# Substitutions in a minibinder against a mycobacterial YciI family protein

The binder covers a largely nonpolar surface of its target, a YciI family protein from an unclassified Mycobacterium. This surface comprises a proline-containing loop and the alanine-rich helix that follows it, with an arginine at the far end. All structures and binding outcomes here are computational estimates, and none has been measured.

Target sequence: MTVLPPELQQLEARMAKIPLFAIVMHATDKFQSPPTMQGAALLAKHLRYLLDLEDQNRLLAAGPLDRDAGGPVDGIAIIRADCREEAEAIAANEPLHKAGWRANTVRSWELNMGALTPAARAACEAAR

Starting binder, 63 residues: DYTEEEIYEELFRATLEESGDPDEAREITEDLIEEYPQEGQSGWEYLMFLLMMAFLILEERRR

Predicted complex (target, then binder):
């Protein structure tokens, strides 16, 4: 364990160090299929899945990436999970991934700073 | 892009296929178009949204 210089100790004291996971959702060529009820139902299941995670205090943030660019739409979700295995299960069970519209990957992500930090800490504490 | 007529026809057709009831499909189609007029999105985006809403309505009714 390394002892930090005084200036770096001040910077580190400001960092929240909240251990989270990022689910990075990479769109495949199946994304944006022509409009069908089956595709719409899949999108509804995707949204329901994420809202259920939010209701469980497991989803801190989610949204599309580069939606206005046209073409396949990637996404990202920031989740709370007890371990990587749990986060990977959440990513693997996500409906767009299961249907092949996206290929989800999990990255550990330490939230250290930003306006969302107090809410993220509260959500993690409320999960007890 | 989709015209208004094409949006109505495809929403009705898809809703009927899912519901199996022409009166229910017409009701849902007309209600959704009235409640959610197209604003600035493409016809594709709008139709996809309406299809999703129709699915959610039918799913709720089946519970």
């Amino acid at each position: 364990m390394t002892v930090l210089p005084p200036e770096l100790q001040q910077l580190e004291a400001r960092m929240a160090k909240i251990p989270l996971f990022a689910i990075v959702m990479h769109a495949t060529d199946k994304f944006q299929s022509p409009p069908t009820m089956q595709g719409a139902a899949l999108l509804a299941k995707h949204l329901r899945y994420l809202l259920d995670l939010e209701d469980q205090n497991r989803l801190l943030a989610a949204g599309p990436l580069d939606r206005d660019a046209g073409g396949p739409v990637d996404g990202i979700a920031i989740i709370r999970a007890d371990c990587r295995e749990e986060a990977e299960a959440i990513a693997a069970n996500e409906p767009l991934h299961k249907a092949g519209w996206r290929a989800n990957t999990v990255r550990s992500w330490e939230l250290n700073m930003g306006a969302l930090t107090p809410a993220a800490r509260a959500a993690c504490e409320a999960a007890r | 892009d989709y015209t208004e007529e094409e949006i109505y026809e495809e929403l009705f057709r898809a809703t009927l296929e899912e519901s199996g009831d022409p009166d229910e499909a017409r009701e849902i189609t007309e209600d959704l178009i009235e409640e959610y007029p197209q604003e600035g999105q493409s016809g594709w985006e709008y139709l996809m949204f309406l299809l999703m809403m129709a699915f959610l309505i039918l799913e709720e009714r089946r519970r």

The binder lays its third helix along this surface, with some help from its first helix and N-terminal loop. Each variant is compared with its parent, the best design up to that point.

## 1. Y2K and A54R

If Y2K and A54R are made, binding is predicted to be much poorer. In the parent, binder Y2 rests against target P35, and binder A54 grazes target M37. The variant has no reliable placement on the target. Both substitutions bring positive charge near nonpolar groups, and either could be responsible.

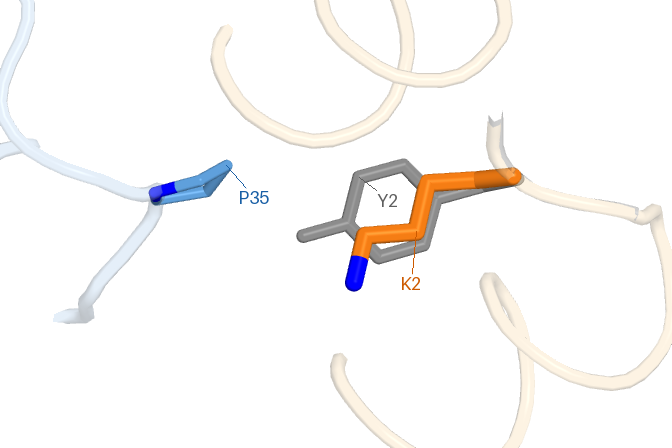
Y2K overlaid on the parent's pose near target P35, with the old side chain gray, the new one orange and target residues blue. Each close-up shows one of several predicted models, with close polar atoms joined by dashes; the discussion ignores those that don't recur across predictions.

## 2. A54L

A54L is a large predicted regression from the parent. The binder's slight contact with target M37 gives way to an uncertain pose. Since uncharged leucine fares badly here, as did the variant carrying arginine, the position may have little room beyond a methyl group.

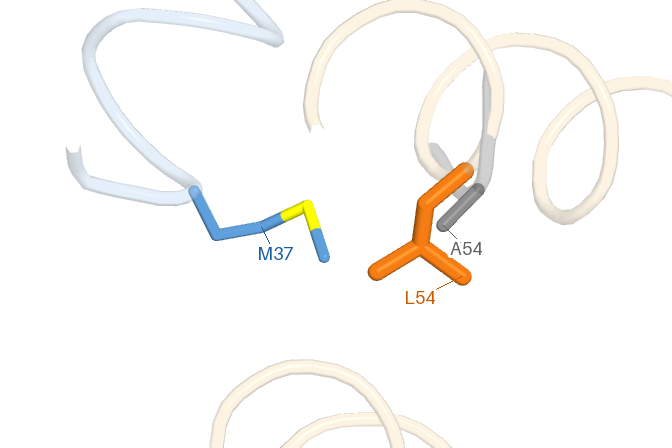
A54L overlaid on the parent's pose beside target M37.

## 3. L47F and M52I

L47F with M52I brings predicted binding down. Binder L47 originally touches target P35, while binder M52 spans target L43, A44 and L47. The variant finds no dependable pose. Both replacements remain hydrophobic, which suggests a problem of shape at one or both sites.

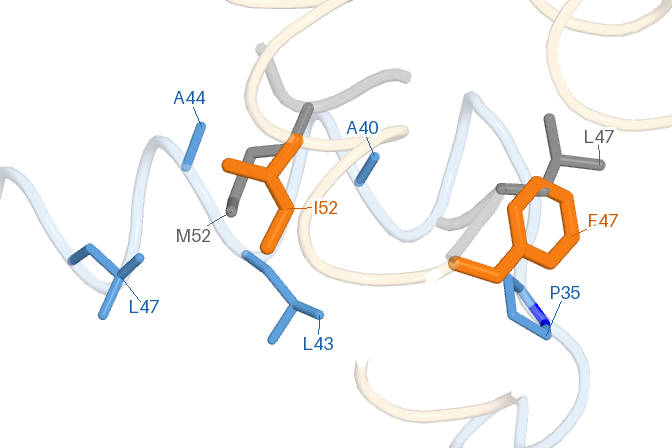
M52I and L47F with target P35, A40, L43, A44 and L47.

## 4. A14M and L56E

The A14M, L56E variant shows a loss in computed affinity. The parent sets A14 against target M37 and L56 against target A44, whereas the variant's placement is unresolved. Methionine may crowd the first site, or glutamate may suit the nonpolar second site poorly.

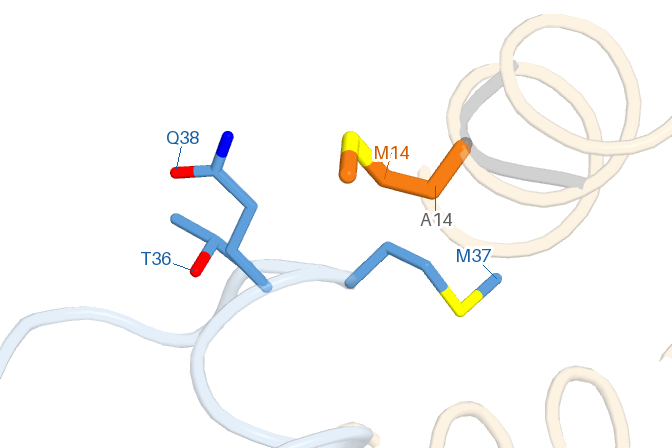
A14M overlaid on the parent's pose near target T36, M37 and Q38.

## 5. F55Y and E59P

With F55Y and E59P, the modelled interaction loses strength. In the parent, F55 covers target A41 and A44, and E59 forms a salt bridge with target R48. No clear pose remains. Proline removes the charge and tends to disrupt helices, but its effect cannot be separated from tyrosine's here.

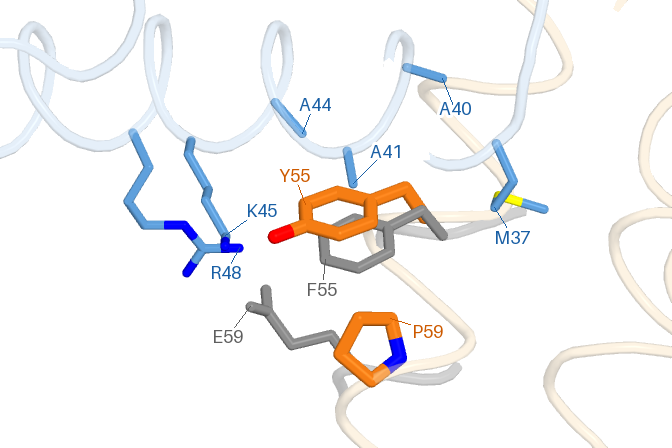
F55Y and E59P overlaid on the parent's pose near target A41, A44 and R48.

## 6. M52V and E59L

If M52V and E59L are made, predicted binding is comparable to the parent's. Binder V52 keeps target L43 and A44 but trades target L47 for A40. Binder L59 gives up the salt bridge and lies against target A44 and K45.

The pose shifts: binder E10 and L51 reach target M37, and binder F55 reaches target A40. Meanwhile, binder Y2 and L47 leave target P35, and binder A14 leaves target M37. The gains appear to offset the losses, and the parent is retained.

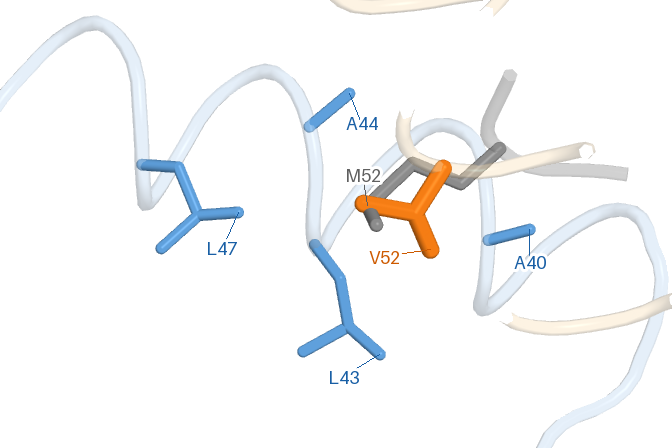
M52V with target A40, L43, A44 and L47.

## 7. M48L

M48L is a predicted step back from the parent. Binder M48 bridges the target's loop and helix through P35, G39 and L43, while the leucine variant has no well-defined pose. Methionine's flexible, unbranched chain probably fits this junction better.

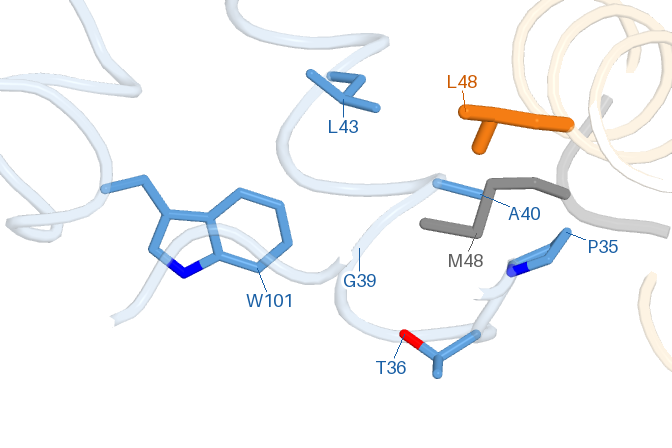
M48L with nearby target residues, including P35, G39 and L43.

## 8. M48L and L51K

M48L together with L51K lowers expected binding. Besides the methionine, this variant replaces binder L51, which lies against target P35 and T36. Its docking is uncertain. M48L is unfavorable alone, so the result says little about lysine.

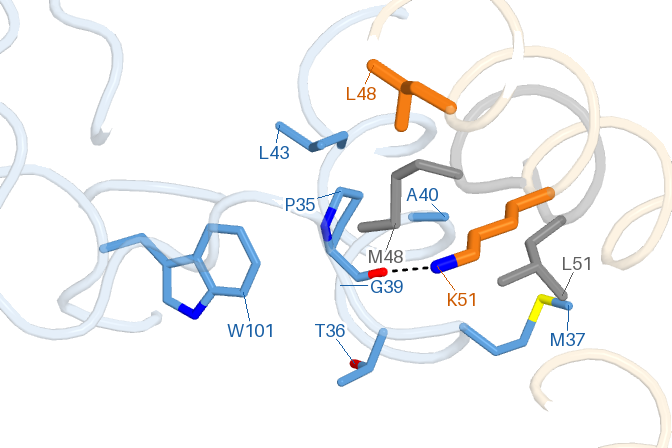
M48L and L51K among target P35, T36, M37, G39 and L43.

## 9. L51F and A54I

The L51F, A54I variant loses predicted affinity. It enlarges the binder residues facing target P35 and T36 (position 51) and target M37 (position 54), and no trustworthy pose results. Crowding at 54 would agree with A54L, though phenylalanine may also contribute.

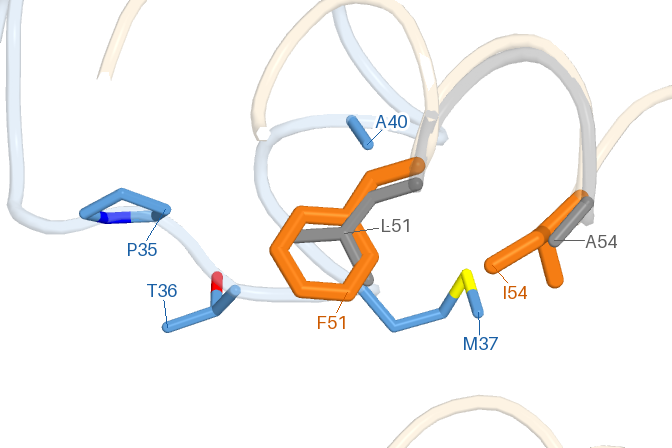
L51F and A54I overlaid on the parent's pose near target P35, T36, M37 and A40.

## 10. F55A

F55A weakens the computed interaction. The binder loses the ring that covers target A41 and A44, and its placement becomes doubtful. Those small alanines probably need a large partner to bury them.

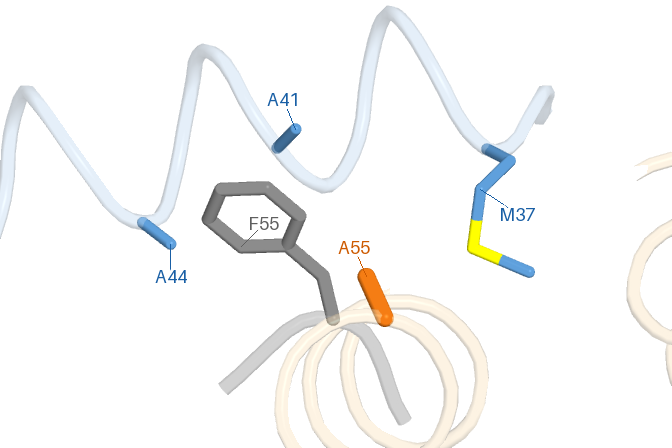
F55A with target M37, A41 and A44.

## 11. W44L and L51V

If W44L and L51V are made, the prediction is for much poorer binding. In the parent, W44 lies against target S33 and P35, and L51 against target P35 and T36. The variant has no settled pose. Shrinking both side chains likely leaves the target's loop poorly covered, although their separate effects are unknown.

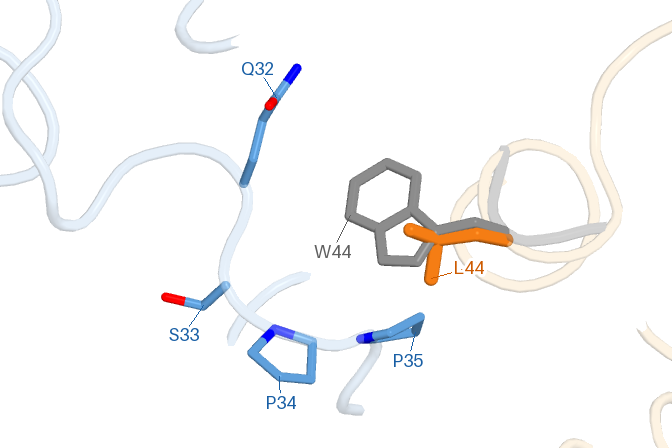
W44L overlaid on the parent's pose beside target Q32, S33, P34 and P35.

## 12. L51V and M52Y

L51V with M52Y is a regression in predicted binding. Valine shortens the binder's reach toward target P35 and T36, while tyrosine puts a rigid ring where methionine meets target L43, A44 and L47. Either mismatch could explain why the variant cannot be placed reliably.

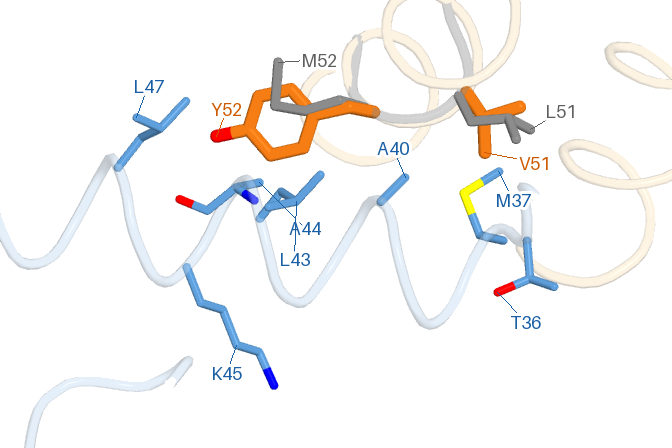
M52Y and L51V overlaid on the parent's pose near target T36, L43, A44 and L47.

## 13. A14G and E45S

A14G with E45S brings predicted binding up. Binder G14 only brushes target M37, where alanine made fuller contact, and neither glutamate nor serine at binder position 45 touches the target consistently. These contacts do not explain the gain. Both substitutions are carried forward in the new parent.

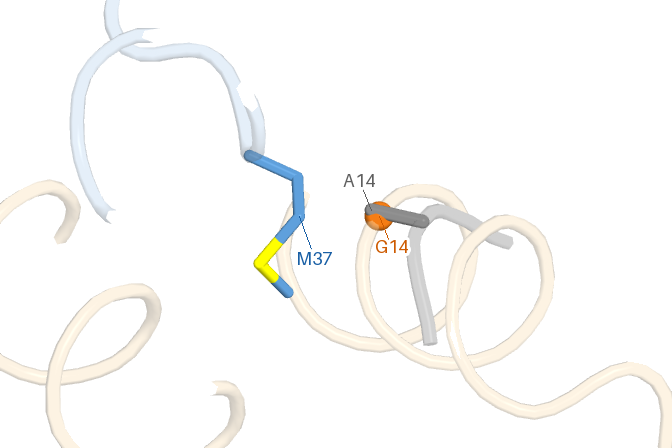
A14G beside target M37.

## 14. F55V

Variant F55V shows a loss in modelled affinity. In the current parent, F55 touches target M37, A41 and A44. Valine keeps M37 and A41 but misses A44. As with alanine, a smaller side chain seems to cover too little of the target's helix.

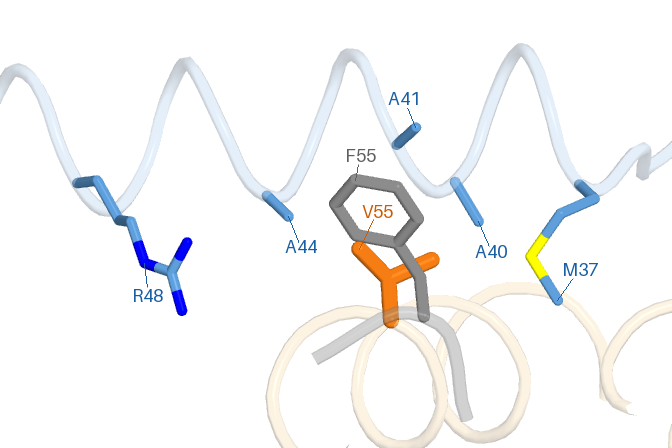
F55V with target M37, A40, A41, A44 and R48.

## 15. L51K

With L51K, the predicted interaction gains greatly in strength. Leucine made nonpolar contact with target P35 and T36. Lysine instead hydrogen bonds to the backbone of target P35 and lies against target M37. It plausibly suits this site because it combines a hydrocarbon stem with a donor that can reach a loop carbonyl.

Elsewhere, binder Y2 and E10 gain contact with target P34, and binder S42 forms a backbone-to-backbone hydrogen bond with target R67, while binder F55 loses target M37. L51K is carried forward. Its poor showing in variant 8 may reflect the accompanying M48L, though the parent also differed.

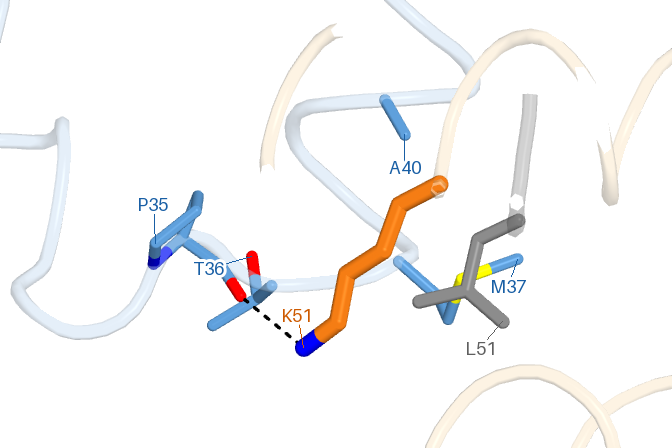
L51K with target P35, T36, M37 and A40.

## 16. E59R

If E59R is made, binding is expected to be far poorer. The binder's salt bridge to target R48 is lost, along with any dependable pose. Leucine was tolerated here alongside M52V, so repulsion may matter more than the missing bridge, especially with binder R63 already near target R48.

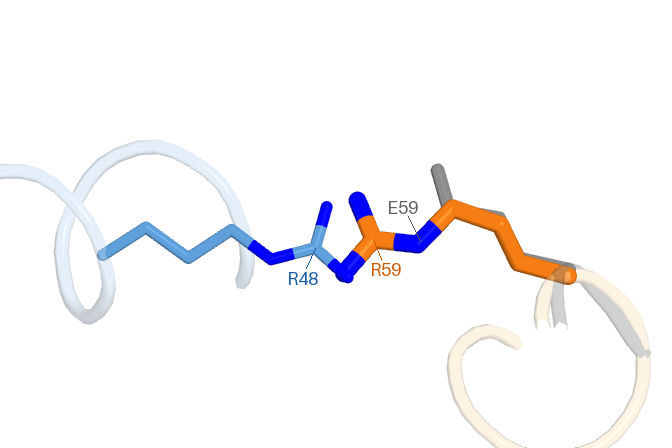
E59R overlaid on the parent's pose beside target R48.

## 17. T15V and F55Y

T15V with F55Y is a predicted improvement on the parent. Binder V15 skims target M37 as threonine did, and binder Y55 preserves the ring's contact with target A41 and A44. The unchanged contacts leave the source of the gain unclear. Tyrosine's acceptance here does point toward proline as the problem in variant 5. Both substitutions are kept.

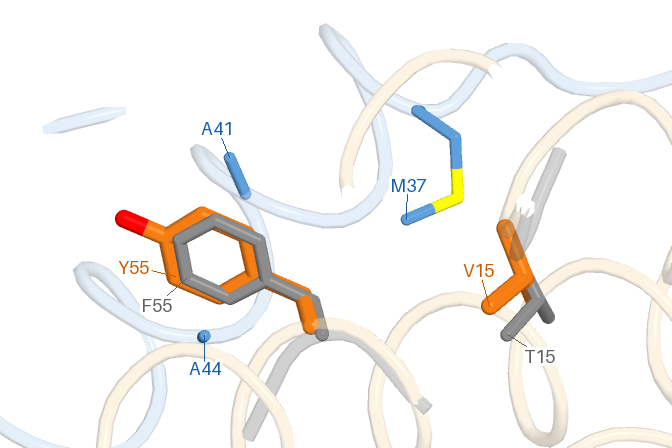
F55Y and T15V with target M37, A41 and A44.

## 18. M52D

M52D sends computed binding sharply down. Aspartate replaces the binder methionine that covers target L43, A44 and L47, and the pose becomes uncertain. Burying a short, charged group on this hydrophobic patch is probably costly.

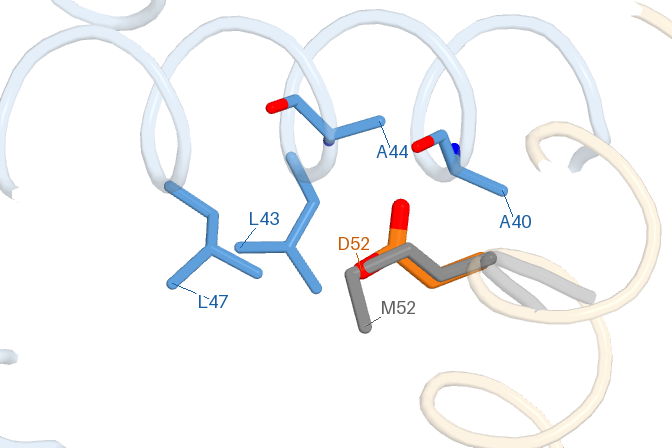
M52D overlaid on the parent's pose near target A40, L43, A44 and L47.

## 19. L56D

Variant L56D shows a large loss in predicted affinity. Binder L56 rests on target A44, whereas the aspartate variant has no convincing placement. Together with variant 4, this suggests that an acid is a poor replacement for that nonpolar contact.

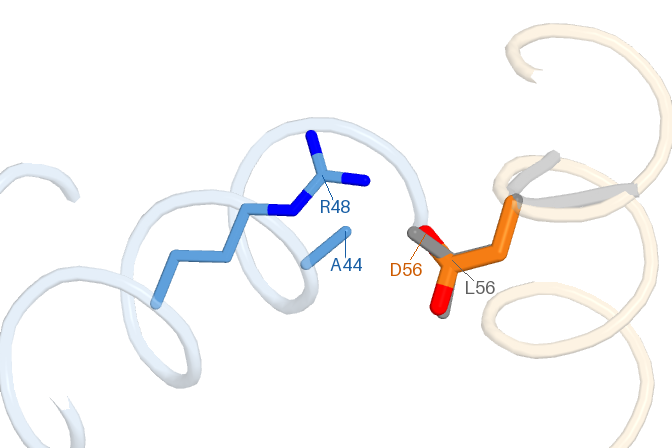
L56D overlaid on the parent's pose near target A44 and R48.

## The resulting design

The best design is variant 17, which carries A14G, T15V, E45S, L51K and F55Y. It is predicted to bind far better than the starting design, and its interface is modelled with confidence.

Final binder: DYTEEEIYEELFRGVLEESGDPDEAREITEDLIEEYPQEGQSGWSYLMFLKMMAYLILEERRR

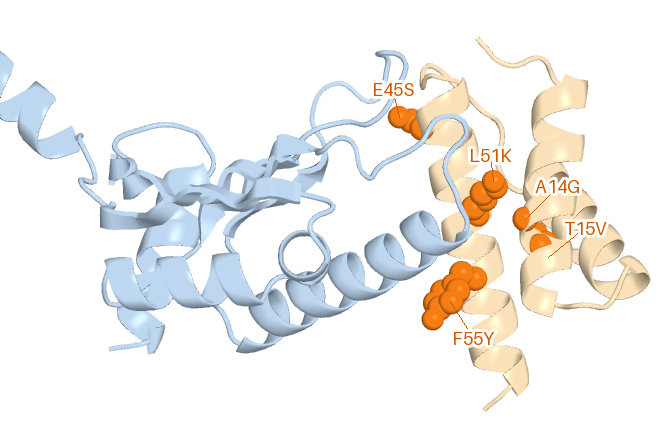
The whole final complex, with the target pale blue, the binder pale orange and side chains that differ from the start as orange spheres.

## What the predictions favor against this target

The binder's third helix carries most of the interface. Against the target's loop, the predictions favor lysine at binder position 51, which hydrogen bonds to the P35 backbone, and flexible methionine at 48. Binder L47 also touches target P35. Binder W44 reaches target F31, S33, P35, G71 and P72 and hydrogen bonds to target Q32 and S33, although it is never substituted alone.

Along the target's helix, the favored binder residues are methionine at 52, an aromatic ring at 55, leucine at 56 and glutamate at 59, opposite target R48. Valine at 52 with leucine at 59 is a comparable alternative in the starting design. At the edge of the final interface, binder Q41, S42 and S45 hydrogen bond to target R67, but their individual contributions are untested.

The predictions argue against enlarging binder A54, shrinking the ring at 55 or placing leucine at 48. They also disfavor acids at 52 and 56, which face nonpolar surface, and arginine at 59, which faces the target's own positive charge.